Nanobody variants against a bacterial HTH merR-type domain-containing protein

The target is a bacterial HTH merR-type domain-containing protein, with this sequence: MTTTPEAATITPSMARQHNLTPGQVAEMFNVNPKTVARWASTGVLPSIRTPGGHRRFREADVVALLNR

The starting nanobody, numbered sequentially along its chain: QVQLVESGGGLVRTGGSLRLSCAASGSLDSPNTFKWYRQAPGLQREWIATISSSGRVLYASSVEGRFTGSRENEETVYLYLNNLEPEDTAVYYCEVTLRGGRASYWGQGTQVTVSS

Computed backbone of the complex, before any changes:
Amino acid sequence: MTTTPEAATITPSMARQHNLTPGQVAEMFNVNPKTVARWASTGVLPSIRTPGGHRRFREADVVALLNR
Amino acid sequence: QVQLVESGGGLVRTGGSLRLSCAASGSLDSPNTFKWYRQAPGLQREWIATISSSGRVLYASSVEGRFTGSRENEETVYLYLNNLEPEDTAVYYCEVTLRGGRASYWGQGTQVTVSS
């Protein structure tokens, strides 16, 4: 589900949990937002897309990546 | 070459509080990201918090709600340790990561000891 964001129904809970933007994630790792986009597209970091097509990330998934 | 220096550790009773500091010996490039880790004797190093260039902080679940990170400026961050427990006894380290995530610097650590 996390690697195919447009195929899954997004619940209100999932929408609330996915409140981080690519830019906010990029700041946590001090990388270019394009790197975060690549992580999303390759499945390294799960993401969803908003109705407008923008990627969003769940804090728990970012924390898991930081904790590796 | 820049070095990070942690300070503020010490001996404190259960339920006590400490403020740790991490300061660079010189100027750091912007943007940068600081992380706090800890390591108890015989255990693996544990990530506990990350402080972004804008000051946003993410925490490990083990410390969320008890520890607070903050950024003073490009070269200095803090970690406020509250409601300390004996299990928080460890050497606390900071790390700074520079642009691109490729270069990083580490401190020597500061000891925190929490007694019963």
């Amino acid at each position: 589900m996390t690697t195919t964001p447009e195929a899954a129904t997004i619940t209100p809970s999932m929408a609330r949990q996915h409140n981080l933007t690519p830019g906010q994630v990029a700041e946590m790792f001090n990388v270019n937002p394009k790197t975060v986009a690549r992580w999303a597209s390759t499945g390294v970091l799960p993401s969803i897309r908003t109705p407008g097509g923008h990627r969003r990330f769940r804090e728990a998934d970012v924390v898991a990546l930081l904790n590796r | 070459q820049v070095q990070l220096v942690e300070s503020g550790g010490g001996l404190v009773r259960t339920g006590g509080s400490l403020r740790l500091s991490c300061a660079a010996s010189g100027s750091l490039d912007s943007p940068n990201t600081f992380k706090w880790y800890r390591q108890a004797p015989g255990l693996q190093r544990e990530w506990i918090a990350t402080i972004s260039s804008s000051g946003r902080v993410l925490y490990a679940s083990s410390v969320e709600g008890r520890f607070t990170g903050s950024r003073e400026n490009e070269e200095t961050v803090y970690l406020y340790l509250n409601n300390l427990e004996p299990e928080d006894t460890a050497v606390y380290y900071c790390e700074v990561t520079l642009r691109g995530g490729r270069a990083s610097y580490w401190g020597q650590g500061t000891q925190v000891t929490v007694s019963s």

The structures here are computer models, so every effect on binding is a prediction and not a measurement.

1. F34M gives higher predicted affinity than the starting nanobody. Position 34 is in the binder's CDR1, and neither phenylalanine nor methionine makes steady contact with the target, so the contacts don't explain the gain. A flexible methionine may fit better within the nanobody and help position the neighboring loop, but that is an inference. This variant becomes the working design.

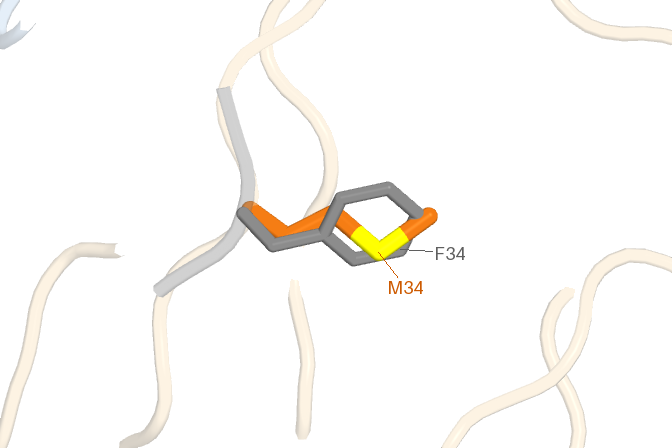
F34M, with no target residue near enough to draw; in the close-ups the old side chain is gray, the new one orange and target residues blue. Dashes in these pictures mark polar contacts in a single prediction; the description keeps to bonds found in a majority of the models.

2. L58M, in CDR2, comes out behind in the prediction. Leucine lies against a largely hydrophobic patch formed by the target's Met28, Glu59, Val62, Val63 and Leu66, whereas methionine in this model reaches only Gln24 and Met28. Other contacts rearrange too. The binder's Lys35 meets Leu66, its Trp47 trades Asn67 for Met28, and its Arg56 forms a salt bridge with Glu27, while its Thr50 loses Leu66 and its Ser52 loses Met28. The new contacts apparently do not make up for leaving the patch, and the working design keeps leucine.

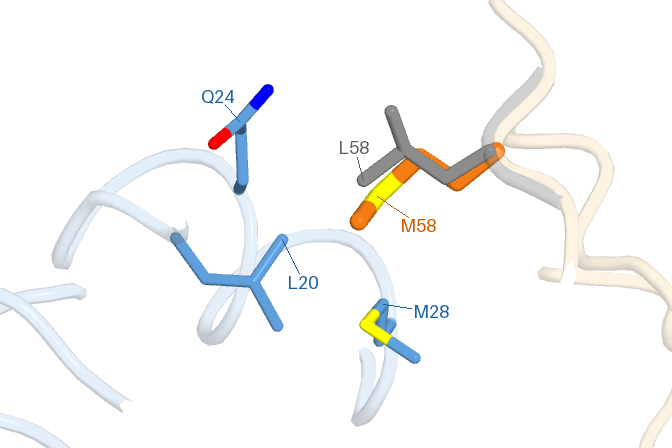
L58M with the old binder laid onto the new pose, beside the target's Leu20, Gln24 and Met28.

3. With R56Y, predicted affinity is far lower. The binder's Arg56, in CDR2, rests against the target's Met28, and the tyrosine variant yields no reliable pose from which to read new contacts. Arginine offers a long, flexible stem that can lie along a methionine, plus a positive charge near an acidic part of the target. A rigid, neutral ring may be a poor substitute for either. Arg56 stays.

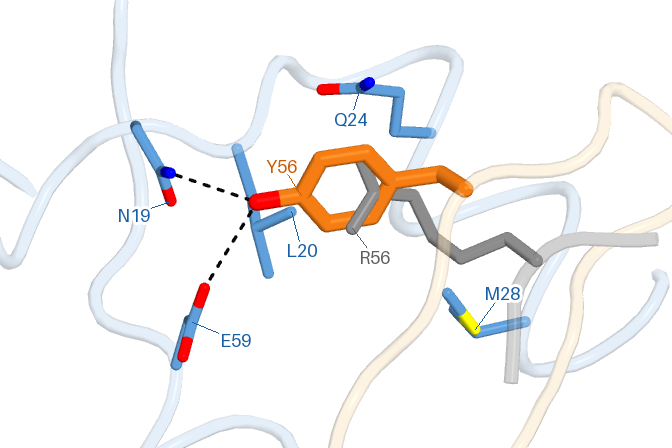
R56Y with the target's Asn19, Leu20, Gln24, Met28 and Glu59.

4. T97V, in CDR3, comes out ahead in the prediction. Both residues hydrogen bond to the target's Asn30 through the backbone, so that bond does not need the threonine hydroxyl. Elsewhere, the binder's Arg56 gains contact with the target's Leu20. Valine keeps threonine's branched shape with a methyl in place of the hydroxyl, which may suit the local packing and steady the loop, although the contacts do not establish this. The working design now carries F34M and T97V.

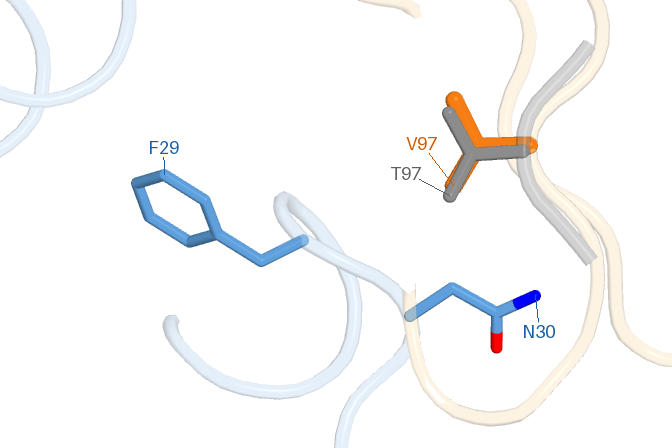
T97V next to the target's Phe29 and Asn30.

5. L58M, now made alongside Val97, raises predicted affinity. This time methionine covers the same target residues as leucine: Met28, Glu59, Val62, Val63 and Leu66. The binder's Arg56 loses its contact with Leu20, which therefore seems dispensable. The only sequence difference from variant 2 is T97V, so the effect of this replacement appears to depend on the background, or on which pose the model settles into. A reasonable reading is that methionine helps when it stays seated on the hydrophobic patch. Met58 joins the working design.

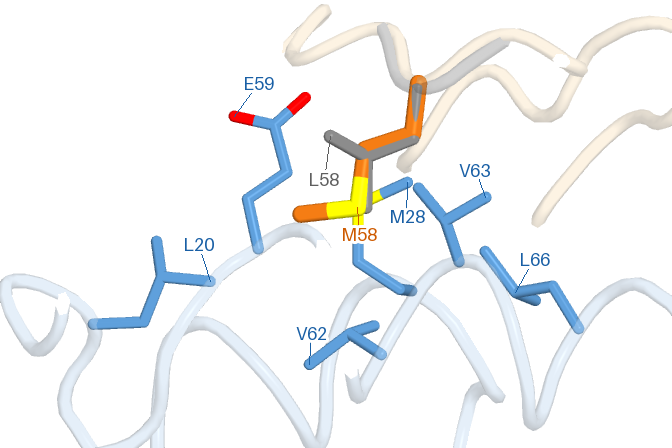
L58M among the target's Leu20, Met28, Glu59, Val62, Val63 and Leu66.

6. S52I falls far behind in the prediction. The small Ser52 of CDR2 sits against the target's Glu27 and Met28, and with isoleucine the complex cannot be modeled with confidence. There is probably too little room against this helix for a larger, branched side chain, and losing the hydroxyl beside a glutamate may add to the cost. Serine is retained.

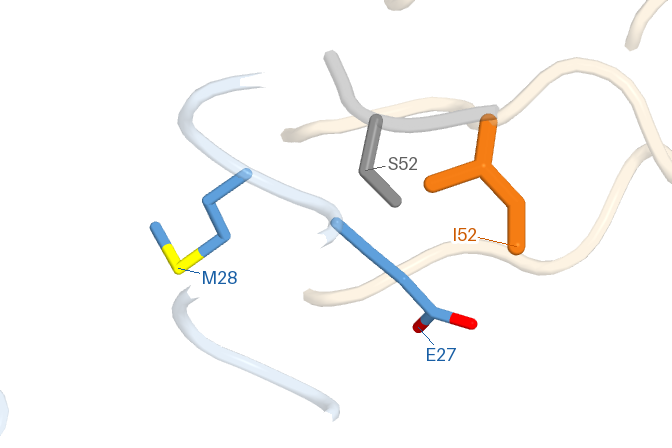
S52I beside the target's Glu27 and Met28.

7. A103S leaves predicted affinity about the same. This CDR3 position has no lasting contact with the target as either alanine or serine, so the added hydroxyl has no evident partner across the interface. The working design keeps Ala103.

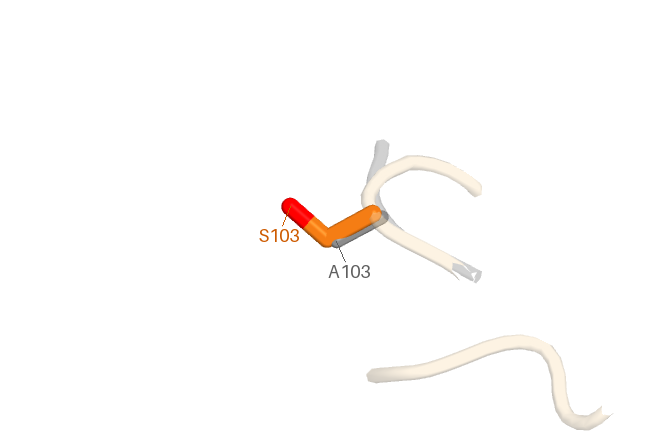
A103S, with no target residue close enough to be shown.

8. Predicted affinity drops steeply with R56S. As with tyrosine, no trustworthy pose emerges to replace the one in which the binder's Arg56 leans on the target's Met28. Since a small residue and a bulky one both fare badly, crowding alone is an unlikely explanation. Arginine's reach, its charge or both seem to matter, and these variants cannot separate the two. Arginine remains in place.

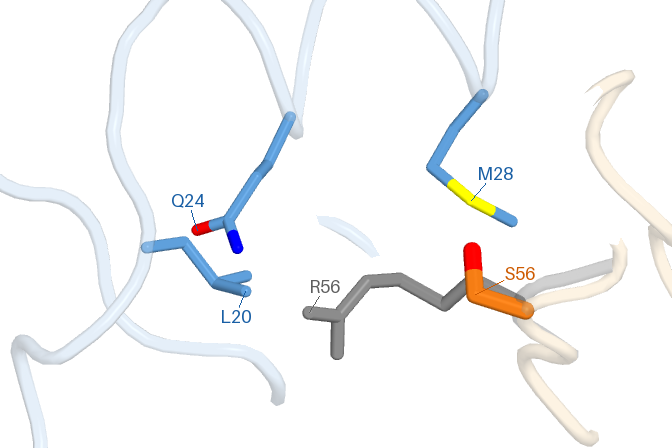
R56S laid onto the earlier design's pose, with the target's Leu20, Gln24 and Met28.

9. P31D, in CDR1, comes out far behind in the prediction. Aspartate keeps proline's backbone hydrogen bond to the target's Asn30, but the nanobody shifts. Its Thr33 gives up a hydrogen bond to the backbone of Glu27 and lies against Asn30 instead, and its Thr50 loses Leu66. Its Trp47 picks up Met28 and exchanges packing against Asn67 for a backbone hydrogen bond to that residue. A negative charge may be unwelcome in the vicinity of the target's Glu27, though no direct repulsion is seen. Pro31 stays.

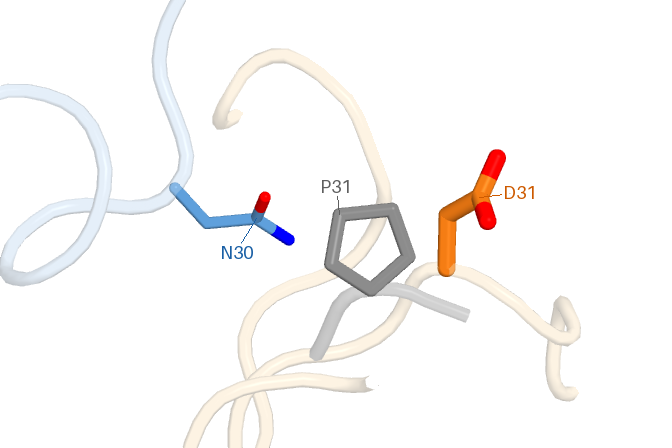
P31D next to the target's Asn30.

10. P31K makes little difference to predicted affinity. Lysine only grazes the target's Asn30, without the backbone hydrogen bond that proline makes. Taken with the previous variant, this suggests that neither the proline ring nor that bond is essential, and that the trouble with aspartate comes from its own side chain, perhaps its charge. With nothing gained, the working design retains proline.

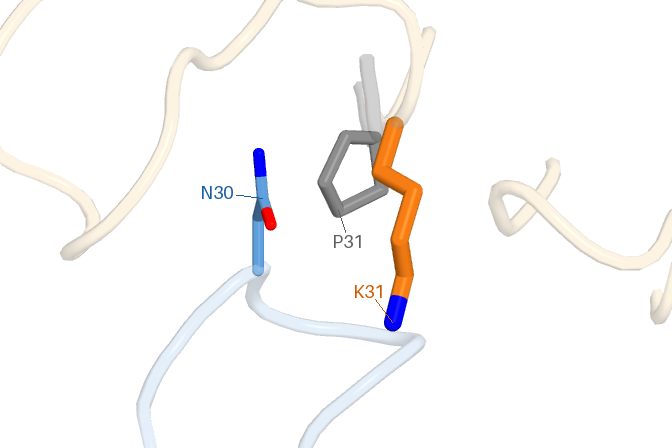
P31K beside the target's Asn30.

11. L28I finishes about level in the prediction. The binder's Leu28 is in CDR1 and makes no steady contact with the target, and neither does isoleucine. Exchanging one hydrophobic isomer for another away from the interface seems to matter little, and the replacement is not carried forward.

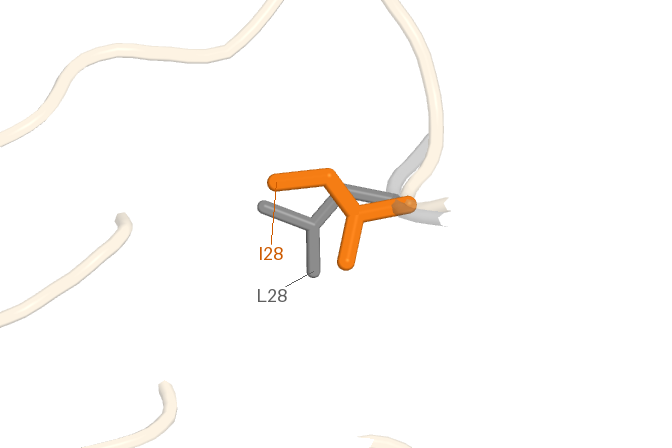
L28I, with no target residue within drawing range.

12. With T33V, predicted affinity is essentially unchanged. The binder's Thr33, in CDR1, hydrogen bonds to the backbone of the target's Glu27. Valine has no hydroxyl to do this and nestles against Asn30 instead. Either the new packing offsets the lost bond or the bond is worth little, as can happen when water could satisfy the same groups. Threonine stays.

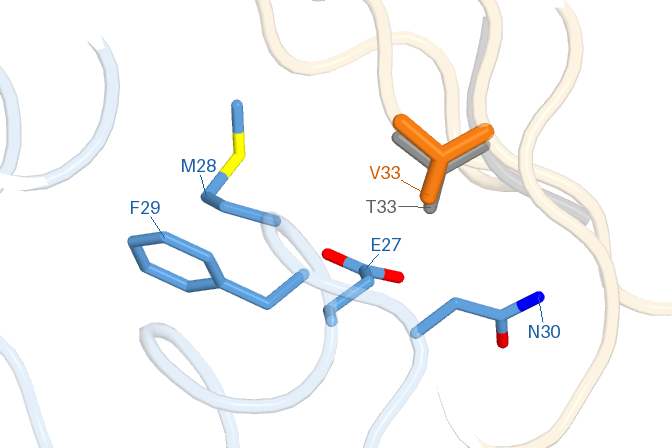
T33V with the target's Glu27, Met28, Phe29 and Asn30.

13. N32S comes out neither ahead nor behind in the prediction. Asparagine and serine at this CDR1 position both just brush the target's Asn30. Shortening a polar side chain at the rim of the interface evidently changes little, and the working design keeps Asn32.

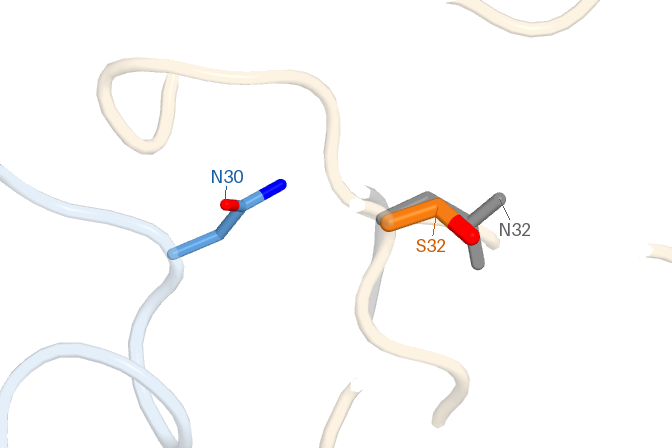
N32S near the target's Asn30.

14. M58F sends predicted affinity much lower. Methionine spans the target's Met28, Glu59, Val62, Val63 and Leu66, but phenylalanine ends up against Gln24, Glu27 and Met28 in a shifted pose. The binder's Trp47 moves from Asn67 to Met28, its Thr50 loses Leu66 and its Ser52 loses Met28. Its Thr33 gains contact with Asn30, and its Tyr37 hydrogen bonds to the backbone of Leu66. Much of this echoes variant 2. Hydrophobicity alone is apparently not enough, and the stiff, flat ring probably cannot fit where an aliphatic chain does. Met58 is kept.

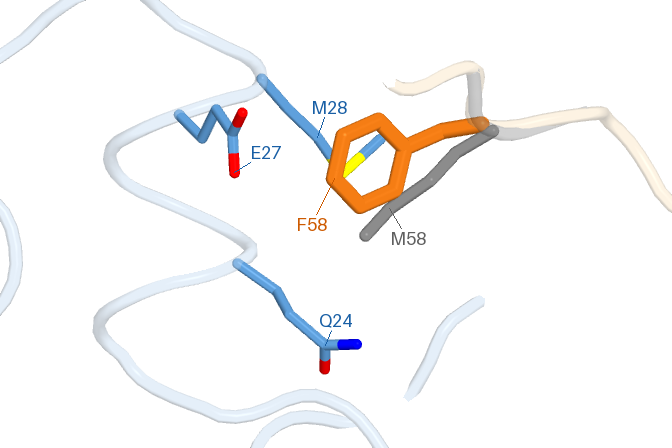
M58F with the old binder laid onto the new pose, beside the target's Gln24, Glu27 and Met28.

15. L98S, in CDR3, has about the same predicted affinity as the working design. Serine preserves the backbone hydrogen bond to the target's Asn30, although the binder's Pro31 loses its own bond to that residue. Position 98 seems to contribute through its main chain, with little need for the leucine side chain, and the Pro31 bond again looks dispensable. The replacement is not adopted.

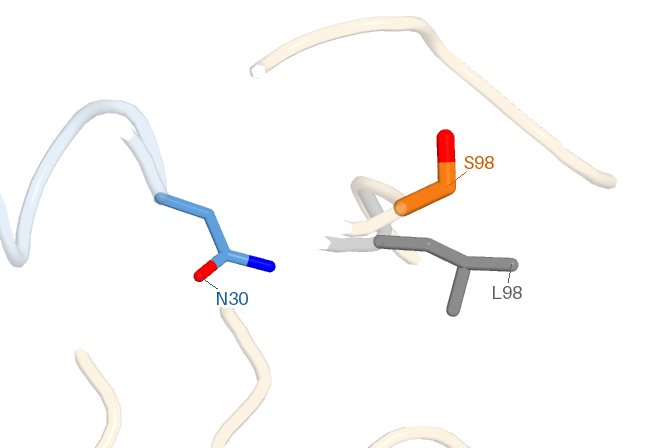
L98S next to the target's Asn30.

16. Predicted affinity is lower with R99Q. Both side chains at this CDR3 position have only glancing contact with the target's Asn30, so the contacts give no reason for the loss. Arginine's charge could help at a distance or influence the shape of the loop, but that is speculation. Arg99 stays.

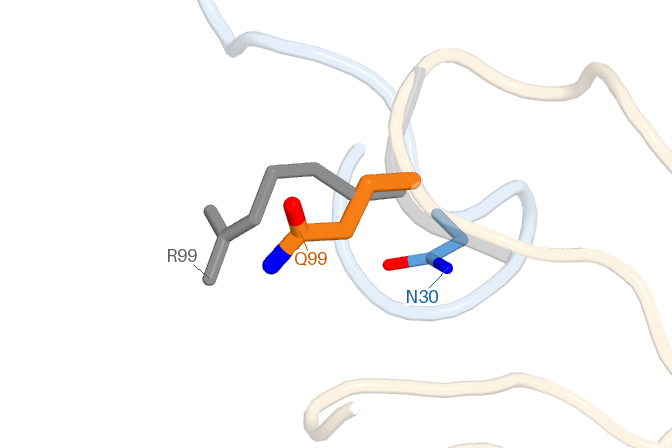
R99Q near the target's Asn30.

17. T50K comes out a long way behind in the prediction. The binder's Thr50, in CDR2, fits against the target's Met28 and Leu66, and the lysine variant has no dependable pose. A long, charged side chain between these hydrophobic residues would probably crowd them and be costly to shield from water. The working design keeps threonine.

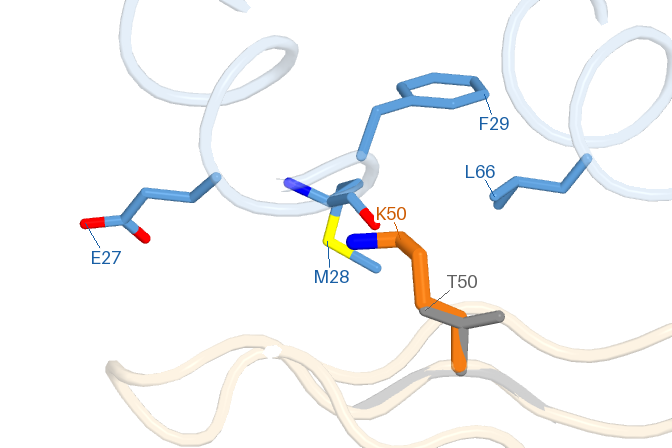
T50K laid onto the earlier design's pose, with the target's Glu27, Met28, Phe29 and Leu66.

18. For M58R, predicted affinity is much lower. Arginine keeps methionine's contact with the target's Met28 and adds Gln24, but leaves Glu59, Val62, Val63 and Leu66 as the pose shifts. No salt bridge to Glu59 appears. The binder's Thr50 and Ser52 again lose Leu66 and Met28 respectively. Its Trp47 gains Met28 and swaps packing against Asn67 for a backbone hydrogen bond, and its Tyr37 bonds to the backbone of Leu66. The patch seems to be a poor home for a large charged group, even with a glutamate alongside. Met58 stays.

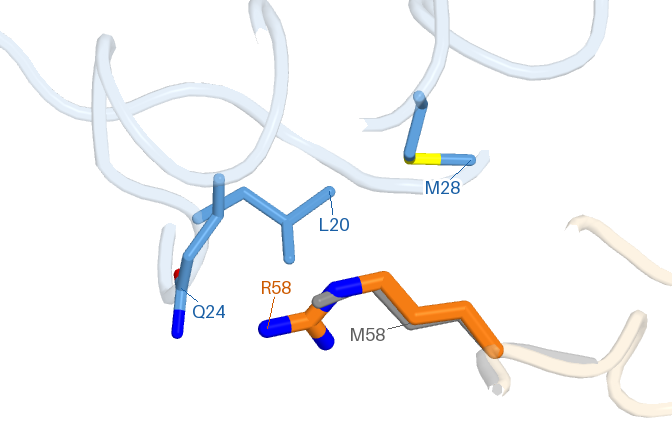
M58R with the old binder laid onto the new pose, beside the target's Leu20, Gln24 and Met28.

The best design overall is variant 5, which carries F34M, T97V and L58M. Its predicted affinity is far higher than that of the starting nanobody, and its interface is modeled with moderate confidence. It makes essentially the same contacts as the start, so the gain may come from a better fit and better support for the loops.

Its sequence is: QVQLVESGGGLVRTGGSLRLSCAASGSLDSPNTMKWYRQAPGLQREWIATISSSGRVMYASSVEGRFTGSRENEETVYLYLNNLEPEDTAVYYCEVVLRGGRASYWGQGTQVTVSS

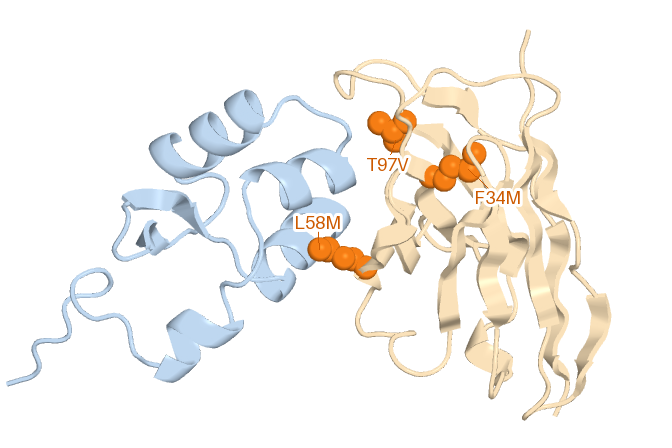
The whole final complex, with the target pale blue, the binder pale orange and the side chains that differ from the start as orange spheres.

The predictions favor a binder that covers the target's helical patch of Met28, Val62, Val63 and Leu66. Binder position 58 is central and suits a nonaromatic hydrophobic residue, either leucine or, with Val97 present, methionine. Every model in which this side chain moves off the patch toward Gln24 comes out behind. Around it, the predictions favor a compact Thr50, a small Ser52 and the long, positive Arg56. The framework's Trp47 lies against the target's Val63, Leu66 and Asn67, and the binder's Ser54 hydrogen bonds to Glu27, although neither is tested by a replacement.

The other anchor is the target's Asn30, held by backbone hydrogen bonds from the binder's Val97, Leu98, Gly100 and Gly101, with a seemingly optional one from Pro31. The models prefer valine to threonine at 97, methionine to phenylalanine at 34 and arginine to glutamine at 99, for reasons the contacts leave open. Binder positions 28, 32, 33, 98 and 103 tolerate the replacements tried, and 31 tolerates lysine. The predictions argue against lysine at 50, isoleucine at 52, tyrosine or serine at 56, phenylalanine or arginine at 58, and aspartate at 31.